Mutating an antibody Fv against Topoisomerase I damage affected protein 2

The target is Topoisomerase I damage affected protein 2 from Agaricomycotina, possibly just one domain of it. The binder is an antibody Fv.

Target sequence: MMSPTGLRSPSNPRSAAASPRPSFDSDLLRAYMKKLLQSTLQTATWPPARERDRVKAWMKEIGERVKERMLEIQPRGYKYIVMTQINENLGQGGRADMVCHWEDTDTVAQEMFANESIICICVAFAVRTI

Starting binder: VH: EVQLVESGGGLVQPGGSLRLSCAASEFDIELFGMSWVRQAPGKGLEWVSVINTLGETYYADSVKGRFTISRDSSKNTLYLQMNSLRAEDTAVYYCARLKLSYPFEYWGQGTLVTVSS VL: DIQMTQPPSPLFASVGDRVTITCRASQSIRDELAWYQQKPGKAPKLLIYKASTLQSGVPSRFSGSGSETEFTLTISSLQPDDFATYYCQQTYELPLTFGQGTKVEIK

Modelled complex:
Amino acid sequence: MMSPTGLRSPSNPRSAAASPRPSFDSDLLRAYMKKLLQSTLQTATWPPARERDRVKAWMKEIGERVKERMLEIQPRGYKYIVMTQINENLGQGGRADMVCHWEDTDTVAQEMFANESIICICVAFAVRTI
Amino acid sequence: EVQLVESGGGLVQPGGSLRLSCAASEFDIELFGMSWVRQAPGKGLEWVSVINTLGETYYADSVKGRFTISRDSSKNTLYLQMNSLRAEDTAVYYCARLKLSYPFEYWGQGTLVTVSS
Amino acid sequence: DIQMTQPPSPLFASVGDRVTITCRASQSIRDELAWYQQKPGKAPKLLIYKASTLQSGVPSRFSGSGSETEFTLTISSLQPDDFATYYCQQTYELPLTFGQGTKVEIK
Repeated sequence: MMSPTGLRSPSNPRSAAASPRPSFDSDLLRAYMKKLLQSTLQTATWPPARERDRVKAWMKEIGERVKERMLEIQPRGYKYIVMTQINENLGQGGRADMVCHWEDTDTVAQEMFANESIICICVAFAVRTI
Repeated sequence: EVQLVESGGGLVQPGGSLRLSCAASEFDIELFGMSWVRQAPGKGLEWVSVINTLGETYYADSVKGRFTISRDSSKNTLYLQMNSLRAEDTAVYYCARLKLSYPFEYWGQGTLVTVSS
Repeated sequence: DIQMTQPPSPLFASVGDRVTITCRASQSIRDELAWYQQKPGKAPKLLIYKASTLQSGVPSRFSGSGSETEFTLTISSLQPDDFATYYCQQTYELPLTFGQGTKVEIK
């Protein structure tokens, strides 16, 4: 089982001036990521060695779609990095974490999907650029 | 395989209304941008409307205020409500799925709308 | 609005020819350009996006090049299946706009 450990993204507090701030809505992204992973992988099985390109194709599709969603949410002011990892599910354990040095406007969204045959984790970073 | 099947076209008088449907299969329409593109007989392609994955809608100036794009996720169906139709709206209407922002990667076969007295 | 211009149509060609179709944008669109093929009575089919990236399932005889304001679709050796109308489309900003099309006809 892979669980994200909770590095909470900084959020823009509601300002006293009530001015809109450009920020990245990571909850909106996580909702999309969850549906995307499920839709893409719900019937997926770990392919035989000669069909490994299927895993690459899944990772590419997921990564590109997540990136596109991030650009829809916030087209300017951020750099985006999406990492997708798919492993065969052999009942093994594993854990991953990350430590960041970043600003209040930087954020990360993480989602996981697993079935009896595969485990997928997708991590999307939104890093504010001036 | 991804399929998009349009329906609801037909003959309608100027000022009338029509609702087009586009049934999608093999993908969840909530996860992709979707668009309507039209082609008048013997003419080129004209973008009509788009709904992005956030549900935000955008329209060509020629249809703004008269046409409404929407989707029903439970039926996996995209709609175009066309009101106050004009002769200039006569066209084959295509439903399309977006790739990487705005390229249209999959298209339906189209449904003909004819606006004539 | 960004206007997309394709030079005169029709373009006459024979099987085996190298065919070049051009498209010009009224302002820079970086590499945000797509090419479509349409045969009579059929829906358009995406060939190329991001100016030069071939869509999956499209034969390798199709290629795209260009950036900013001038773009080219090339068919390296025209096949009988390639007689069709080709549209360019900018994917840079709304409203999305298409060229008027270039019809490739048998000489």

The site lies mainly on two helical stretches, L28 to S39 and K60 to I73, which mix hydrophobic and charged side chains, with an N-terminal loop nearby. Binder residues carry H: (heavy) or L: (light), numbered sequentially along each chain, and target residues have no prefix. All structures and binding changes are computed, not measured. Each variant is compared with the parent sequence, the best design so far.

1. H:L54->Y replaces a CDR-H2 leucine that rests against L28, E72 and I73. The binder is predicted to hold the target far more loosely than the parent sequence does. No reliable pose emerges, though a plausible inference is that tyrosine is too bulky for this largely hydrophobic spot.

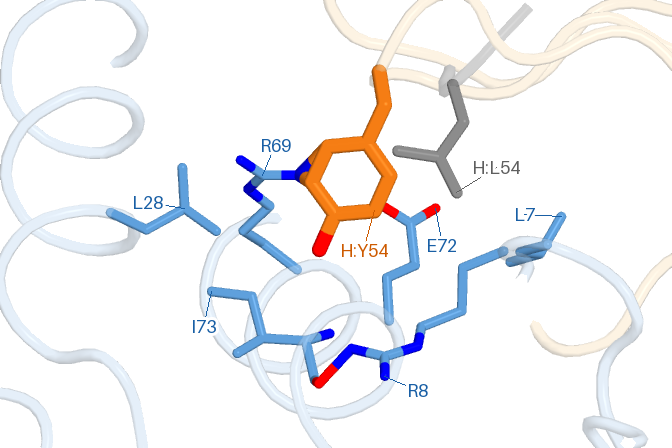
H:L54->Y near L28, E72 and I73, with the old side chain gray, the new one orange and target residues blue. Dashes in these pictures mark polar contacts in a single prediction; the description keeps to bonds found in a majority of the models.

2. H:D28->W replaces a CDR-H1 aspartate that only grazes S39. This variant is predicted to bind more favorably and becomes the parent sequence. The indole lies against K35, Q38 and S39, probably covering surface that the short aspartate cannot reach.

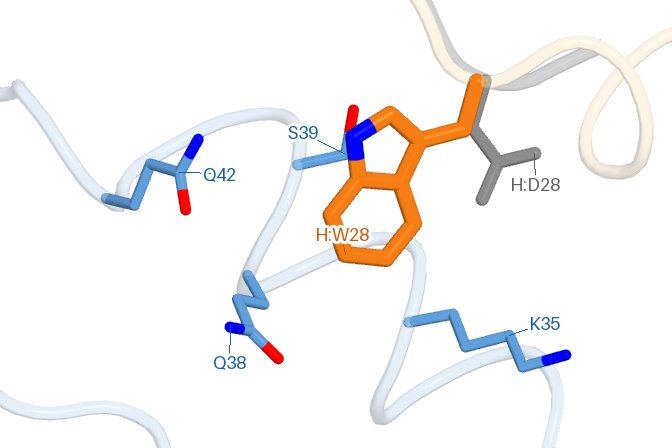
H:D28->W near K35, Q38 and S39, with the old binder laid onto the new pose.

3. H:L100->F changes a CDR-H3 leucine that contacts E64. The mutation is predicted to enhance affinity and is carried forward. The pose shifts, the ring meets both E64 and R65, and the H:L98 backbone gains a hydrogen bond to R65. A flat ring likely suits the long carbon stems of these charged residues.

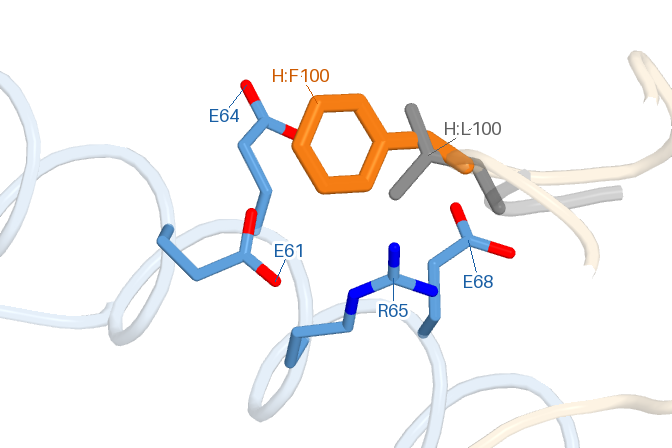
H:L100->F beside E61, E64, R65 and E68.

4. H:S101->N alters a CDR-H3 serine whose backbone hydrogen-bonds to E68. The substitution reduces predicted affinity and is dropped. Asparagine makes no lasting contact, although H:F100 now reaches E68. The larger side chain may disturb the loop shape that supports the backbone bond.

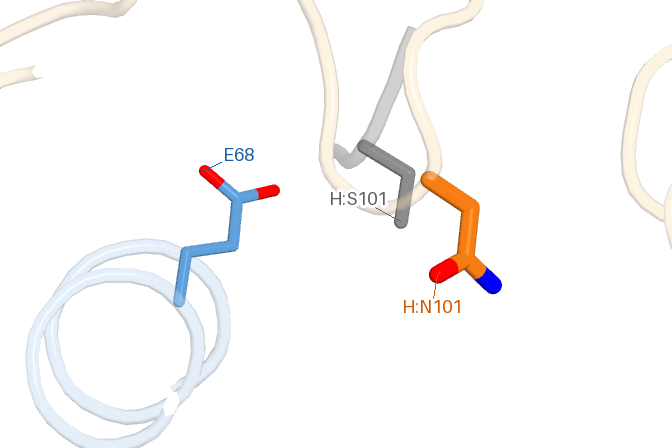
H:S101->N near E68.

5. H:L31->Y replaces a CDR-H1 leucine that nestles against Y32 and K35 and hydrogen-bonds to Y32 through its backbone. Predicted binding is far weaker, so the parent sequence stays. The model finds no convincing pose, perhaps because the ring cannot fit against the helix.

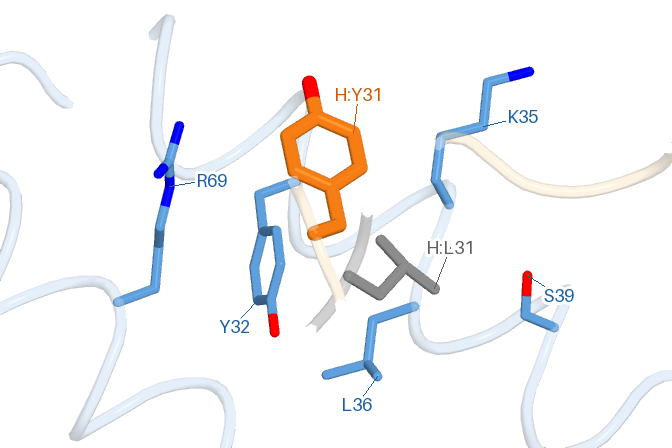
H:L31->Y near Y32, K35 and L36.

6. H:E30->D + H:S101->G shortens a CDR-H1 glutamate that brushes K35 and removes the serine side chain at the backbone bond to E68. The modelled grip is far looser, and both mutations are discarded. No dependable pose results. Shorter reach or a floppier loop could be responsible, but this variant cannot separate them.

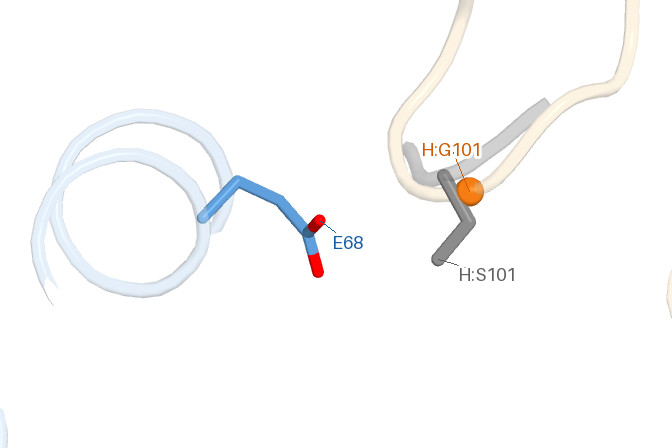
H:S101->G near E68, with the variant laid onto the earlier design's pose.

7. H:W28->D + L:Q55->E restores the original aspartate in place of the tryptophan on K35, Q38 and S39, and changes a CDR-L2 glutamine that has no stable contact. The variant is predicted to bind more favorably, making it the parent sequence. The pose shifts, yet neither new residue holds a steady contact, so contacts do not explain the gain. Added negative charge might help, but neither mutation can be credited alone.

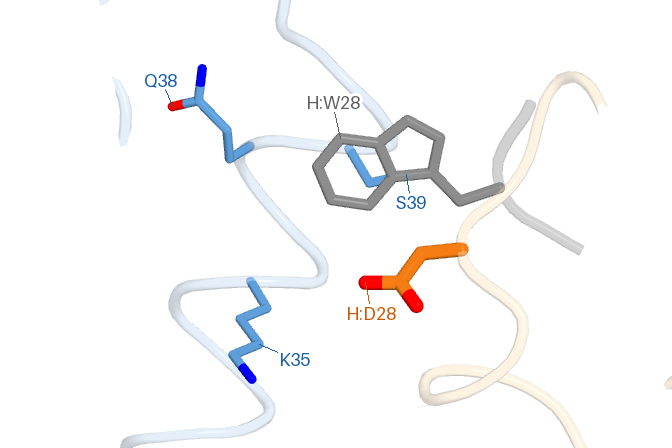
H:W28->D near K35, Q38 and S39.

8. H:F32->V shrinks a CDR-H1 residue lying against R65. The mutation is predicted to be roughly affinity-neutral, and the parent sequence keeps phenylalanine. Valine still touches R65 in a shifted pose, suggesting that this contact does not require a ring.

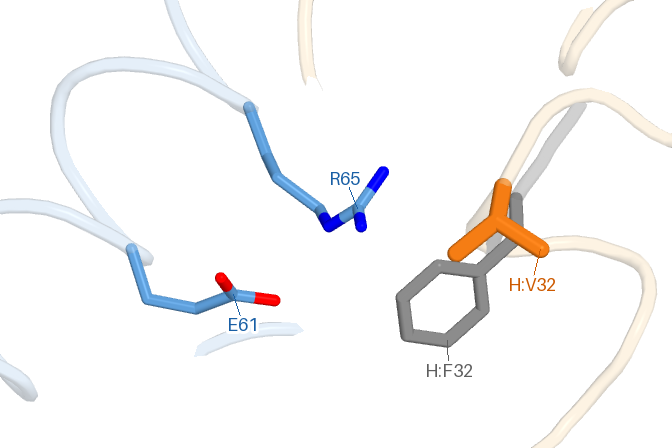
H:F32->V near E61 and R65.

9. H:S101->F + H:Y102->F changes two CDR-H3 residues: the serine now only skims L7 and E68, while the tyrosine leans on L7 and hydrogen-bonds to the P4 backbone. The pair reduces predicted affinity and is not kept. In the shifted pose H:F101 reaches L71, but H:F102 has no steady partner and H:F100 loses E61. The new hydrophobic contact apparently fails to offset the losses, though neither mutation is isolated.

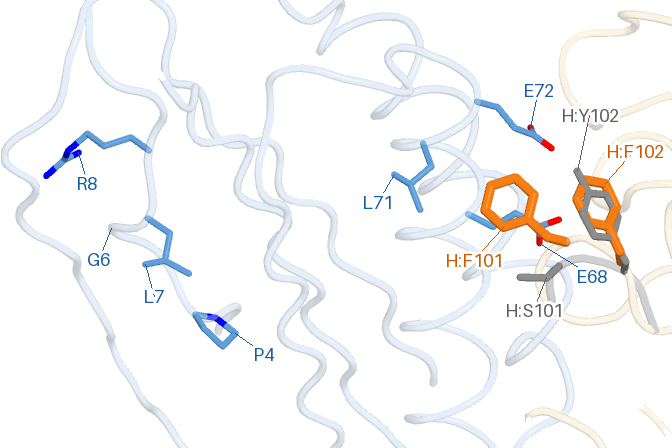
H:S101->F + H:Y102->F near P4, L7, E68 and L71.

10. H:T53->S + L:T91->S removes a methyl group from each of two threonines. H:T53, in CDR-H2, presses against Y32 and E72 and bonds to R69 and E72 through both backbone and side chain, while L:T91, in CDR-L3, has no regular contact. Computed binding is far weaker, and the pair is dropped. The pose moves, H:S53 loses its packing and its backbone bond to E72, and L:S91 grazes L7. The heavy-chain losses are the likelier cause, but this variant alone cannot show it.

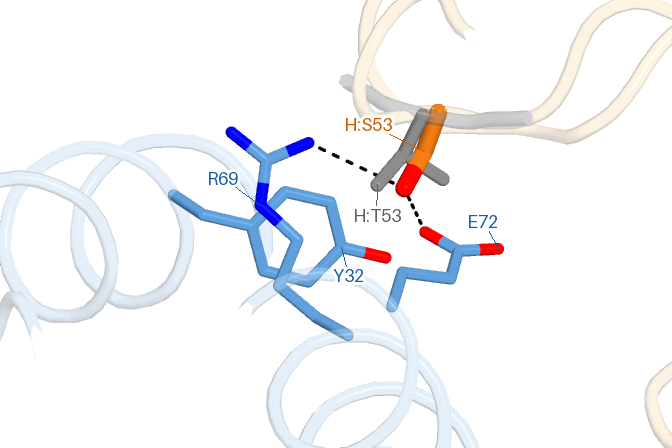
H:T53->S beside Y32, R69 and E72.

11. L:E32->V replaces a CDR-L1 glutamate with no persistent target contact. The binder is expected to hold on more loosely, so glutamate stays. After a pose shift, L:V32 and L:Y92 meet M1, and L:L94 meets L7. These additions do not explain the decline, but contacts with a possibly flexible terminus may be worth little.

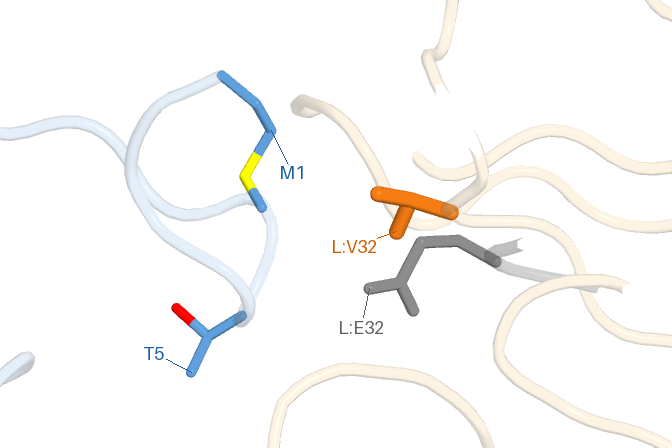
L:E32->V near M1 and T5.

12. H:E30->D shortens the glutamate, which in the current parent sequence forms a salt bridge with K35. The variant is predicted to bind less favorably and is set aside. Aspartate only brushes K35, while the shifted pose brings H:N52 to T5 and L:L94 to L7. The charge is unchanged, so the salt bridge probably needs glutamate's extra reach.

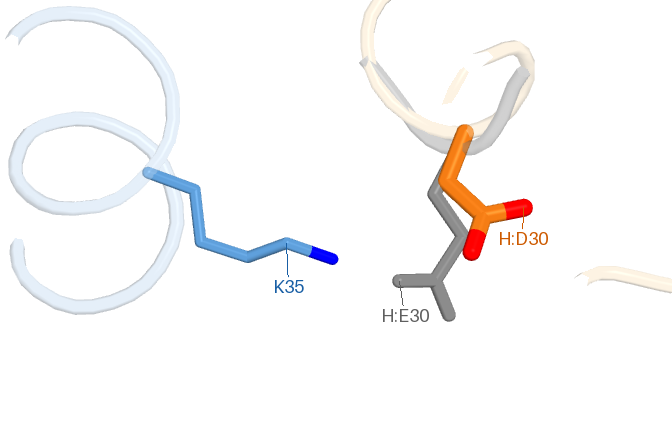
H:E30->D near K35.

13. H:T53->S now changes, on its own, the threonine that sits against Y32 and E72 and bonds to R69 and E72. It is predicted to be strongly affinity-reducing, and threonine stays. Serine keeps the hydrogen bonds in a shifted pose but loses the packing. This points to the methyl group, which probably fills space and steadies the side chain, and could account for much of the loss in variant 10.

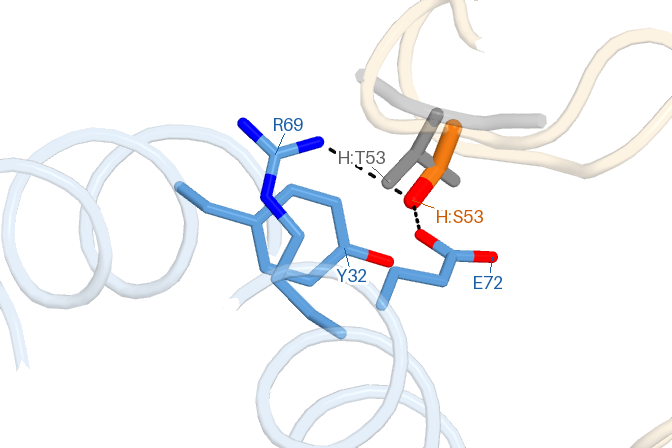
H:T53->S alone, beside Y32, R69 and E72.

14. H:Y102->N replaces the tyrosine that engages P4 and L7. The substitution is about neutral for predicted affinity and is not adopted. Asparagine makes only slight contact with E68, and as the pose shifts H:F100 trades R65 for K60. The tyrosine's hold on the N-terminal loop therefore seems dispensable.

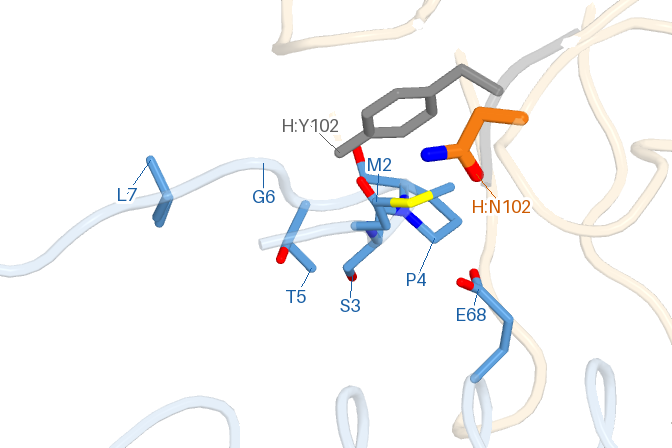
H:Y102->N near P4, L7 and E68.

15. H:G33->H adds a side chain at a CDR-H1 glycine with no steady contact. Modelled binding is weaker, so glycine is retained. Histidine touches and hydrogen-bonds to E72, but the pose shifts. Its bulk may cost more than the bond returns, since H:N52, H:T53 and H:L54 already surround E72.

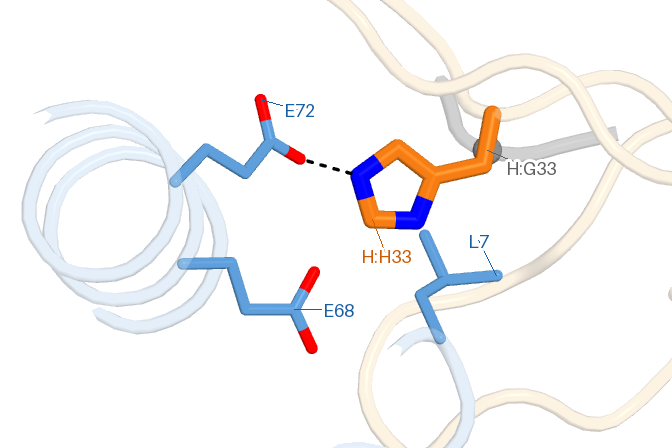
H:G33->H near E68 and E72.

16. H:F100->Y adds a hydroxyl to the ring lying across E61, E64 and R65. The binder is predicted to hold on about as tightly, and the parent sequence is unchanged. Tyrosine keeps those contacts in a shifted pose and hydrogen-bonds to E61. That bond may merely replace bonds to water, leaving the ring to do the work.

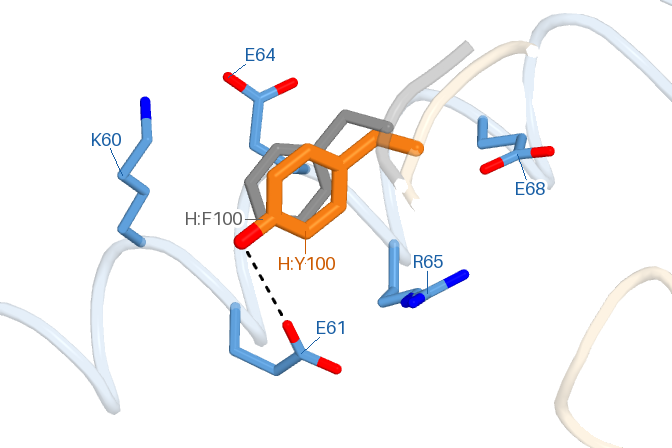
H:F100->Y beside E61, E64 and R65.

17. H:L31->Y is tested on the current parent sequence, where leucine still contacts Y32 and K35 and keeps its backbone bond to Y32. The variant is expected to bind far less favorably and is dropped. Again no reliable pose appears, and the same result in two backgrounds suggests too little room for tyrosine.

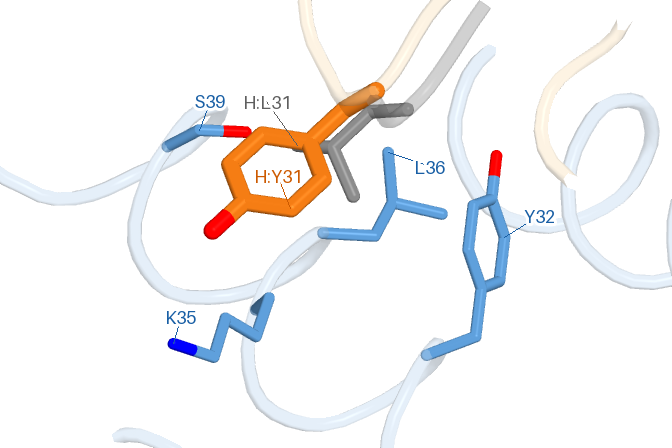
H:L31->Y in the later background, near Y32, K35 and L36.

The best design is variant 7, which differs from the start by H:L100->F + L:Q55->E. Its predicted binding is far better than the starting design's, and its modelled interface is moderately confident.

Final binder: VH: EVQLVESGGGLVQPGGSLRLSCAASEFDIELFGMSWVRQAPGKGLEWVSVINTLGETYYADSVKGRFTISRDSSKNTLYLQMNSLRAEDTAVYYCARLKFSYPFEYWGQGTLVTVSS VL: DIQMTQPPSPLFASVGDRVTITCRASQSIRDELAWYQQKPGKAPKLLIYKASTLESGVPSRFSGSGSETEFTLTISSLQPDDFATYYCQQTYELPLTFGQGTKVEIK

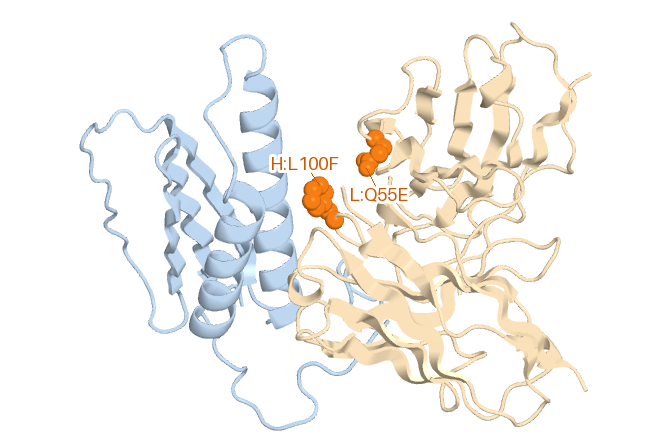
The final complex, with the target pale blue, the binder pale orange and side chains that differ from the start as orange spheres.

The predictions favor a binder whose heavy chain fits closely against both helices. They prefer leucine to tyrosine at H:31, against Y32 and K35, and at H:54, against L28 and I73. H:53 needs threonine's methyl group as well as its hydrogen bonds to R69 and E72, and H:30 needs glutamate's reach to K35. At H:100, either phenylalanine or tyrosine suits the surface formed by E61, E64 and R65. R65 also bonds to the H:L98 backbone and forms a salt bridge with H:E105, though neither residue is varied here.

H:32 and H:102 tolerate smaller side chains, while glycine at H:33 and serine at H:101 fare better than the replacements tried. Acidic light-chain residues at L:32 and L:55 appear compatible with good predicted binding, for reasons the contacts leave open. The predictions argue against crowding the helix contacts, trimming H:T53 or H:E30, or counting on extra contacts with the target's N-terminus.